Designing a minibinder against a PqqD family protein

How does a small protein hold on to a surface that mixes exposed backbone, oily side chains and charges? This site, on a PqqD family protein from Bacillota, has all three, in a strand and the helices beside it. A partner has to displace water there, and every polar group it covers needs something in return.

Target sequence: MKLKDTFVTQEMDGEQVMVEADGGFAGMVRSNATAAFIIDQLKTETTKEAILDAMCKKYDAPRAVMAEDVDMVLANLKKIGALDA

Starting binder, 73 residues: SPKRPEPYKHELELLFEGRDSKELRRRARKHYEELKAEVLGHHPRFKVTFEIFSEERKGETTYVKIRIINIQQ

This is the structural model for those sequences.
Amino acid sequence: MKLKDTFVTQEMDGEQVMVEADGGFAGMVRSNATAAFIIDQLKTETTKEAILDAMCKKYDAPRAVMAEDVDMVLANLKKIGALDA
Amino acid sequence: SPKRPEPYKHELELLFEGRDSKELRRRARKHYEELKAEVLGHHPRFKVTFEIFSEERKGETTYVKIRIINIQQ
Repeated sequence: MKLKDTFVTQEMDGEQVMVEADGGFAGMVRSNATAAFIIDQLKTETTKEAILDAMCKKYDAPRAVMAEDVDMVLANLKKIGALDA
Repeated sequence: SPKRPEPYKHELELLFEGRDSKELRRRARKHYEELKAEVLGHHPRFKVTFEIFSEERKGETTYVKIRIINIQQ
């Protein structure tokens, strides 16, 4: 799974802002640091397990808790059509 | 040890445009209900909220903006 190349991100005032270049998605996504880290992993082809491994290296939190965060990001991105596969 | 991350927060701002305010609001709510049904409503530590925060009419076109906020509690 991977973020579609048409979706681009930019840091703005401590938040990550994501929009789709050249239309399709009429909106924007604002993510805090936790959600932004997960989105950054999706800029290259990856899996949920690989994202969780990266989170476990960065943070001291239960894997099951972080898995819920990953599920939330994936659900949001899937709903707006931002994911390939 | 690395600190626990900030509580997860995601905000989607979406724009709907068309001629009929009632239809736009229905489409917006359907988008929210579908998203909630996928995963978000099943995680007890998360709160998913929905708000129509703007409606404007320019000529015969209506613009409805919504906000969907996902917060880890």

The starting binder pairs its first strand with the target's strand, while its helix, loops and other strands meet the neighbouring surface. Each candidate makes one mutation in the incumbent, the best design so far, and is compared with it. All structures and binding outcomes here come from computation, and none from measurement.

1. Binder N70, in the third strand, rests against target M72 and hydrogen bonds to target N76. How does N70->L compare with the incumbent? Prediction: it probably binds about as well. Leucine touches both target residues but cannot make the hydrogen bond. Binder H10 picks up a bond to target N76, which may compensate, while binder L35 loses contact with that residue. The starting design stays.

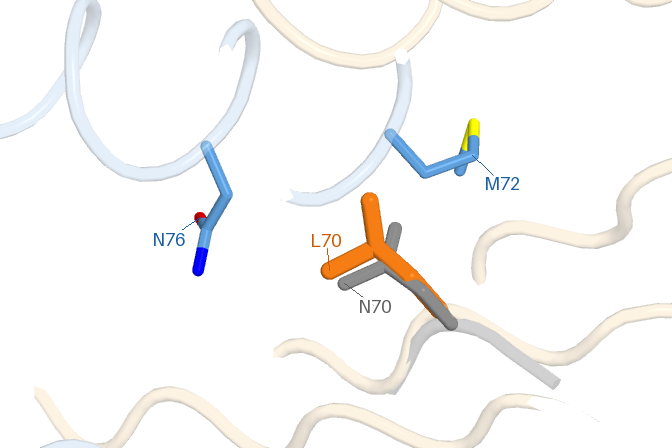
N70->L beside target M72 and N76, with the old side chain in gray, the new one in orange and target residues in blue. The close-ups each come from a single predicted structure, whose polar contacts are dashed; the description keeps to bonds found in a majority of the models.

2. Binder E11, in the first strand, pairs its backbone with target R30, lies against that arginine and forms a salt bridge with it. What is the call on E11->D: keep, cut or indifferent? Prediction: indifferent, with modelled binding flat. The shorter aspartate retains only the backbone bond, and binder L12 gains contact with target F25. The salt bridge seems to add little.

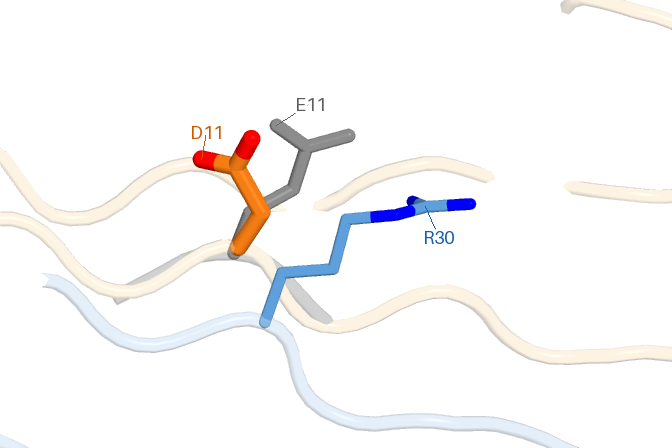
E11->D beside target R30.

3. Next along the strand, binder L12 touches target I80. Is L12->Y likely to strengthen binding? Prediction: no, it is probably neutral. Tyrosine still meets I80, reaches target V29 and N76, and hydrogen bonds to the latter, while binder L35 loses its contact with N76. The added contacts bring no evident benefit, and the structure does not show why.

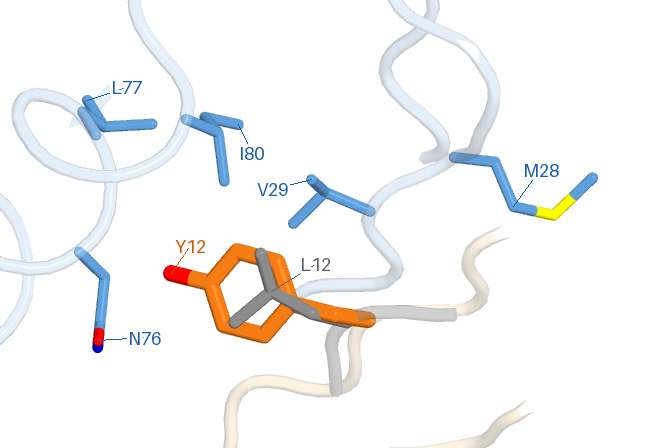
L12->Y among target M28, V29, N76, L77 and I80.

4. Binder S1 begins the opening loop and has no lasting contact with the target. Is the S1->V candidate a stronger or weaker binder than the incumbent? Prediction: neither, it is expected to be about on par. Valine finds no steady partner either, so this end of the chain probably remains in water.

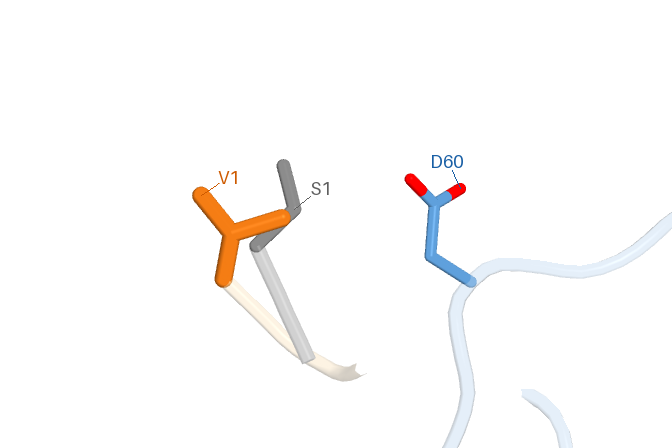
S1->V with target D60.

5. Binder Y8, in the loop just before the first strand, sits against target A35, D69, M72 and V73. Should we keep or toss Y8->R? Prediction: toss it, as computed binding worsens. The candidate has no reliably placed complex, so its contacts are unknown. Arginine might look like a partner for target D69, but the rest of this patch is nonpolar, and burying a charge there is plausibly costly.

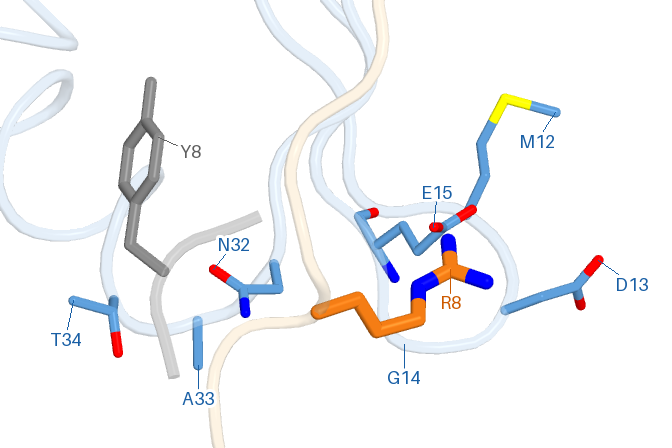
Y8->R laid onto the incumbent's pose, with target residues including D13, E15, N32 and T34.

6. Binder L14, in the first strand, leans on target F25. How does L14->D fare against the incumbent? Prediction: it probably binds less well. No dependable binding geometry emerges, which leaves us to reason from chemistry. Leucine can cover an aromatic ring, whereas aspartate is short, charged and expensive to pull out of water. Leucine stays.

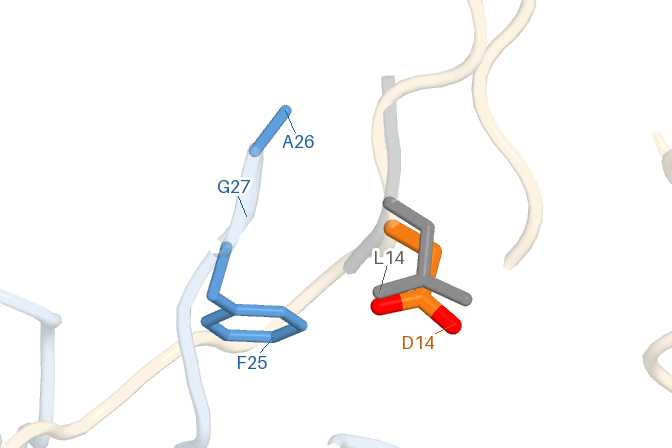
L14->D laid onto the incumbent's pose, beside target F25, A26 and G27.

7. Binder V39, in the helix, makes no persistent contact with the target. Is V39->N one to keep, one to cut, or a matter of indifference? Prediction: indifference, since expected binding holds level. Asparagine touches target M72, and the hydrogen bond to target N76 passes from binder N70 to binder H10. This looks like a rearrangement without net gain.

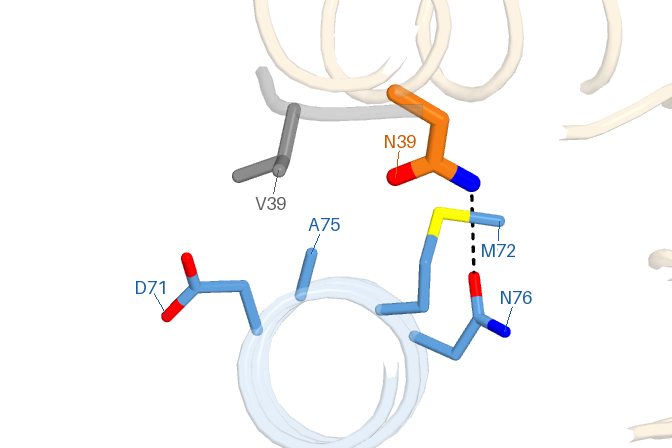
V39->N near target D71, M72, A75 and N76.

8. Return to binder N70, with its contact to target M72 and its hydrogen bond to target N76. Is N70->H likely to tighten binding? Prediction: no, it probably changes little. Histidine stays against M72 but drops the bond, and binder L35 again loses touch with N76. Since leucine and histidine both serve about as well as asparagine, that bond appears dispensable.

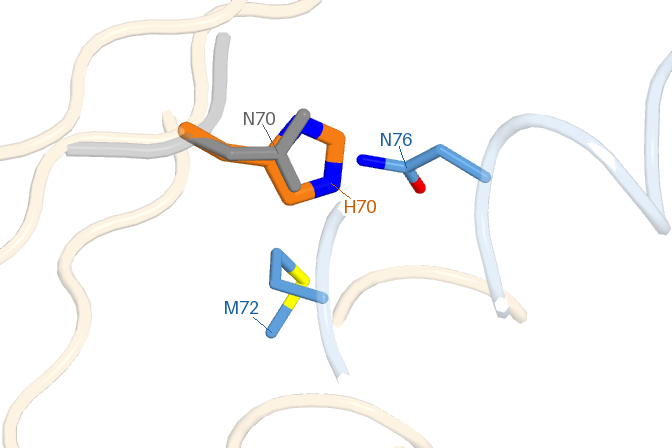
N70->H beside target M72 and N76.

9. Binder F46, in the second strand, lies across E68, D69 and M72 of a target helix. Does F46->K make a stronger or weaker binder? Prediction: a far weaker one. The complex cannot be modelled with confidence, so no new contacts can be assigned. Although lysine complements the nearby acids in charge, its flexible chain probably cannot replace a broad ring covering the methionine and the acids' carbon atoms.

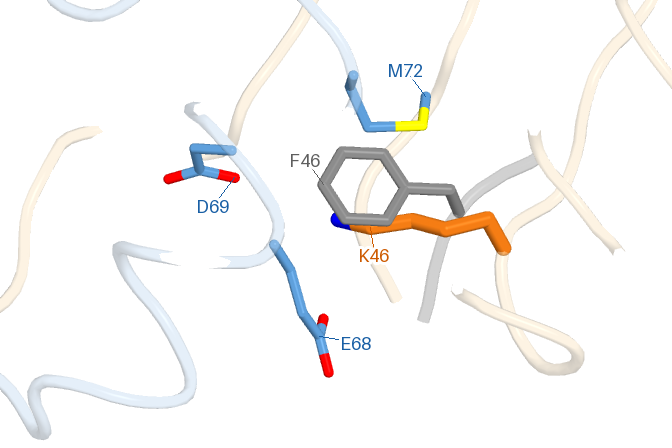
F46->K with target E68, D69 and M72.

10. Binder H10, in the first strand, contacts target V29 and N76. For binding, do we keep or toss H10->L? Prediction: keep it, as modelled binding improves greatly. Leucine holds both contacts and adds target A35. This position points between the target's strand and helices, where a nonpolar side chain likely fits better and is cheaper to bury than a polar ring. This candidate becomes the incumbent.

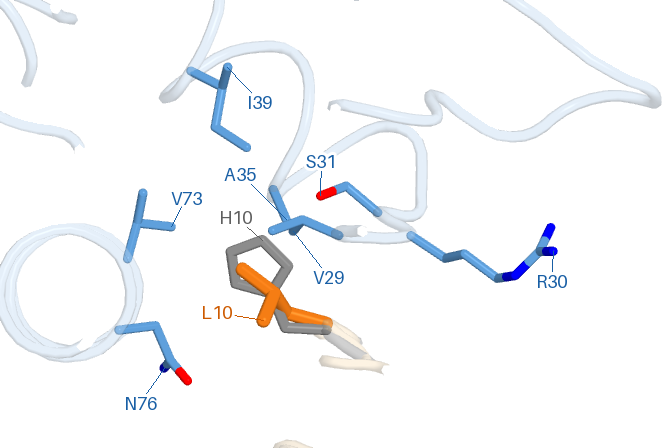
H10->L among target residues including V29, A35, I39, V73 and N76.

11. Binder Q72, in the third strand, only grazes target V65 and D69. How does Q72->R measure up to the incumbent? Prediction: it probably binds better. Arginine forms salt bridges with target E68 and D69, rests against V65 and hydrogen bonds to the V65 backbone. Its reach and positive charge seem to suit this acidic stretch, and little packing is given up to install it. The mutation is carried forward with L10.

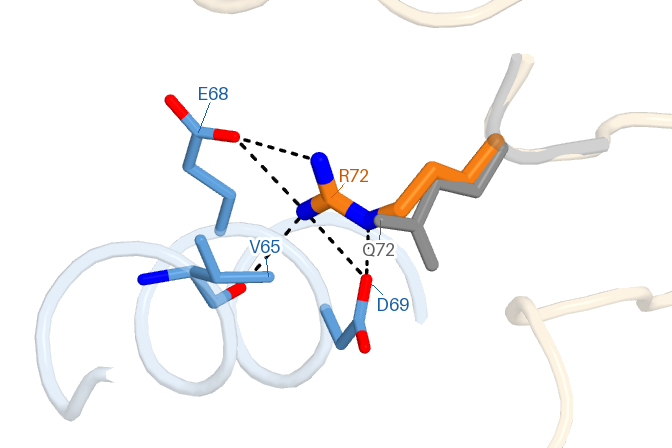
Q72->R beside target V65, E68 and D69.

12. Consider binder Y8 again, still set against target A35, D69, M72 and V73. What is the verdict on Y8->V: keep, cut or indifferent? Prediction: keep, because computed binding improves. Valine touches target T34, A35, D69 and M72, while binder L10 trades target A35 for M72 and V73. Binder F46 no longer presses on target D69, nor binder R72 on target V65. A compact nonpolar residue may let L10 settle against the helix, without the charge that arginine brings to position 8. V8 joins L10 and R72 in the incumbent.

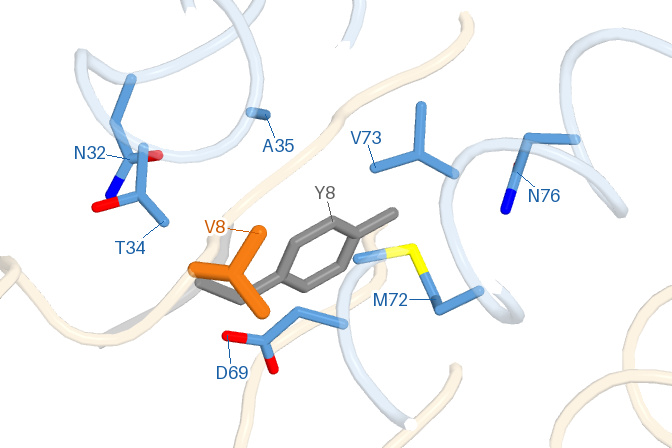
Y8->V among target residues including T34, A35, D69, M72 and V73.

13. In the opening loop, binder P2 now touches target Y59 and D60. Is P2->K likely to improve binding? Prediction: no, the effect is probably neutral. Lysine preserves those contacts, extends to target K57 and K58, and hydrogen bonds to the backbone of target C56. The loss of proline's rigidity may offset any gain. Proline stays.

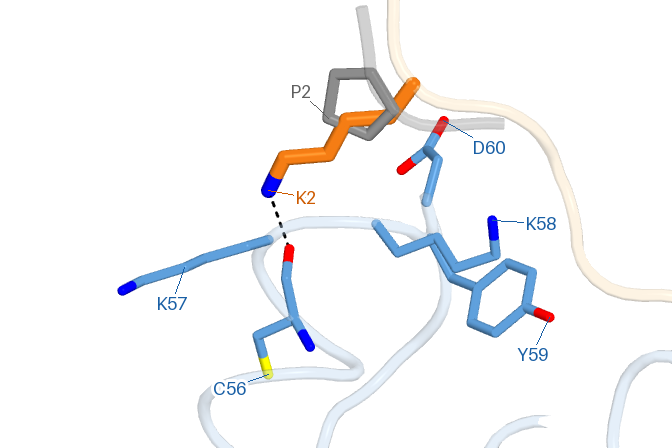
P2->K along target C56, K57, K58, Y59 and D60.

14. Binder H43, in the loop after the helix, meets target E68 and D71 and hydrogen bonds to D71. Is the H43->N candidate stronger or weaker? Prediction: neither, with expected binding close to the incumbent's. Asparagine touches and hydrogen bonds to E68, while binder H42 comes into contact with D71. One polar arrangement apparently substitutes for another.

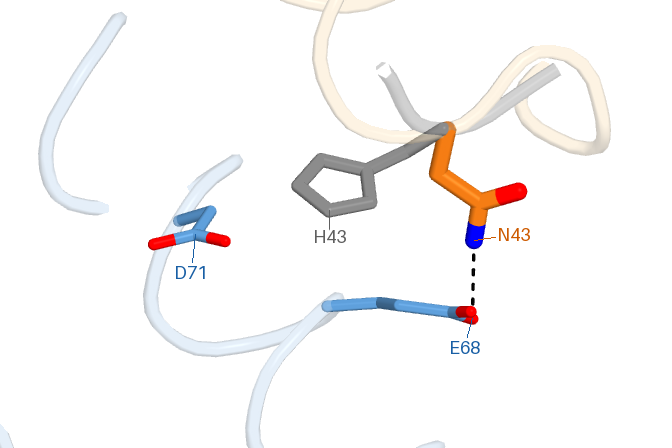
H43->N beside target E68 and D71.

15. The incumbent therefore retains H43, lying against target E68 and D71. Would you keep or toss H43->Q? Prediction: either, as modelled binding is essentially unaffected. Glutamine maintains the contact with E68 and the hydrogen bond to D71. Both amides can stand in for histidine, which suggests that the ring itself is unimportant. The incumbent is unchanged.

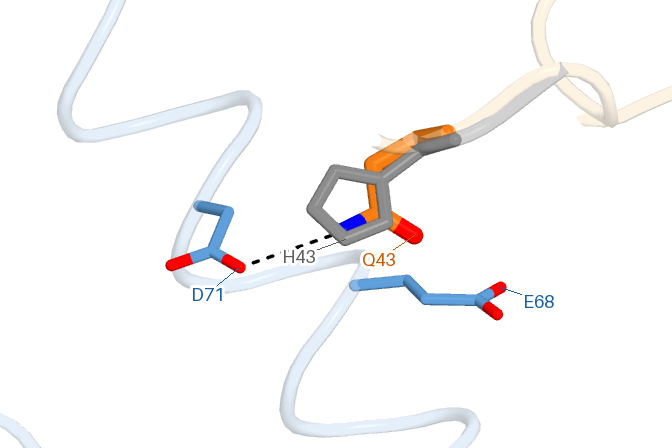
H43->Q beside target E68 and D71.

16. Binder E38, in the helix, just brushes target A75. Where does E38->S stand relative to the incumbent? Prediction: it probably matches it. Serine's contact with A75 is equally faint, so neither the length nor the charge of glutamate seems to contribute much.

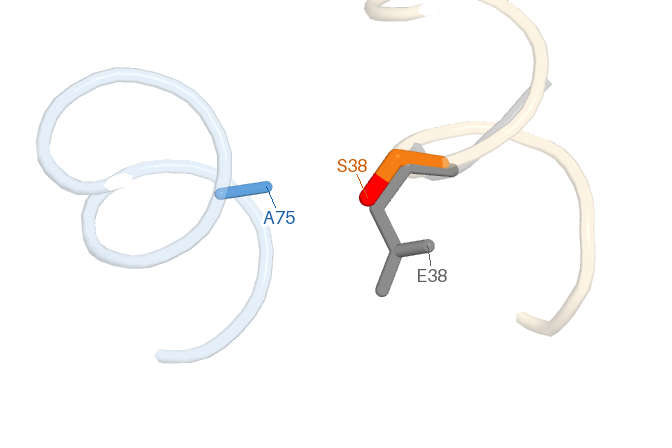
E38->S near target A75.

17. Binder K9 opens the first strand, lying against target N32 and hydrogen bonding to it through the backbone. Keep, cut or indifferent for K9->Y? Prediction: indifferent, with no clear shift in computed binding. Tyrosine reproduces the same contacts. The likely reason is that this position works mainly through its backbone, which the mutation preserves.

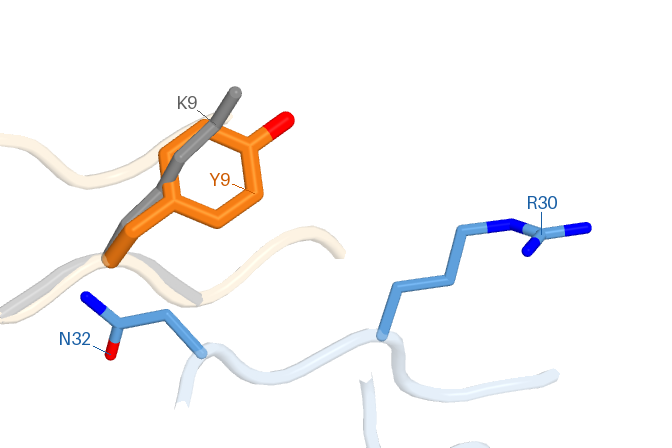
K9->Y beside target R30 and N32.

18. Binder K3, in the opening loop, makes backbone hydrogen bonds with target K58 and D60. Is K3->E likely to strengthen binding? Prediction: no, it is probably neutral. Glutamate keeps the backbone bonds, adds a salt bridge to K58 and touches target Y59. A charge pair at the rim competes with water, which may explain why it brings no advantage.

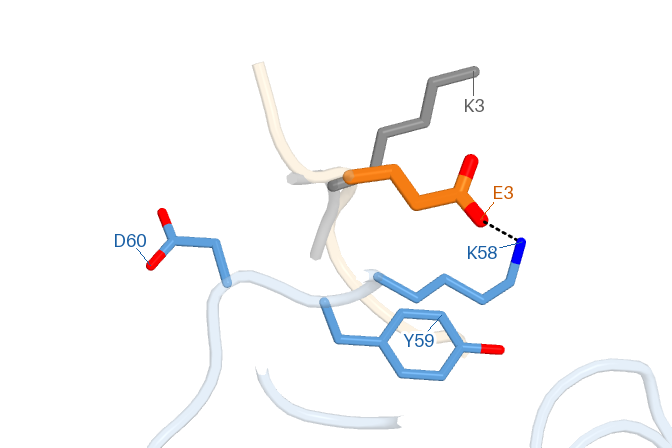
K3->E beside target K58, Y59 and D60.

The best design of the series is candidate 12, which carries H10->L, Q72->R and Y8->V. It is predicted to bind far better than the start, and its interface is modelled with confidence.

Final sequence: SPKRPEPVKLELELLFEGRDSKELRRRARKHYEELKAEVLGHHPRFKVTFEIFSEERKGETTYVKIRIINIRQ

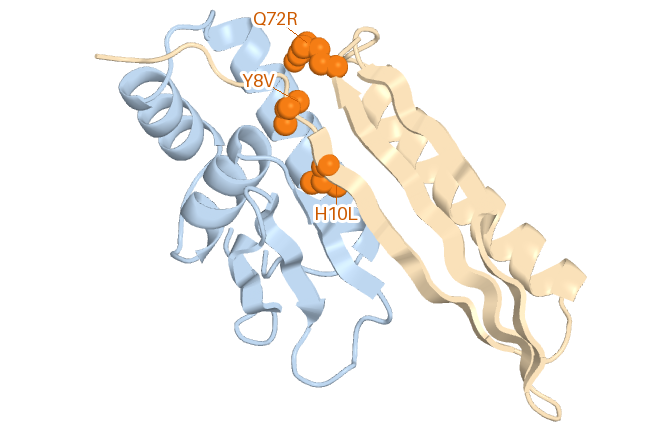
The whole final complex, with the target in pale blue, the binder in pale orange and the side chains that differ from the start as orange spheres.

So what does this target want from a binder? The predictions favor a design whose strand pairs with the target's, with binder K9, E11, E13 and L15 bonding through their backbones to target N32, R30, M28 and A26. Beside that pairing they favor aliphatic side chains: leucine at binder position 10, against target V29, M72, V73 and N76, and the smaller valine at position 8, against target T34, A35, D69 and M72. They also favor retaining binder F46 over target M72 and binder L14 on target F25. Positive charge is favored at binder position 72, where arginine reaches target E68 and D69.

What should be avoided? The predictions disfavor putting a charge in place of nonpolar packing, as with arginine at binder position 8, aspartate at 14 and especially lysine at 46, even where an opposite charge lies nearby. The substitutions tried at binder positions 1, 2, 3, 9, 11, 12, 38, 39, 43 and 70 leave expected binding about level, although several add contacts. The predictions thus favor a closely fitted nonpolar centre beside the paired strands, with an arginine next to it to meet the acidic helix.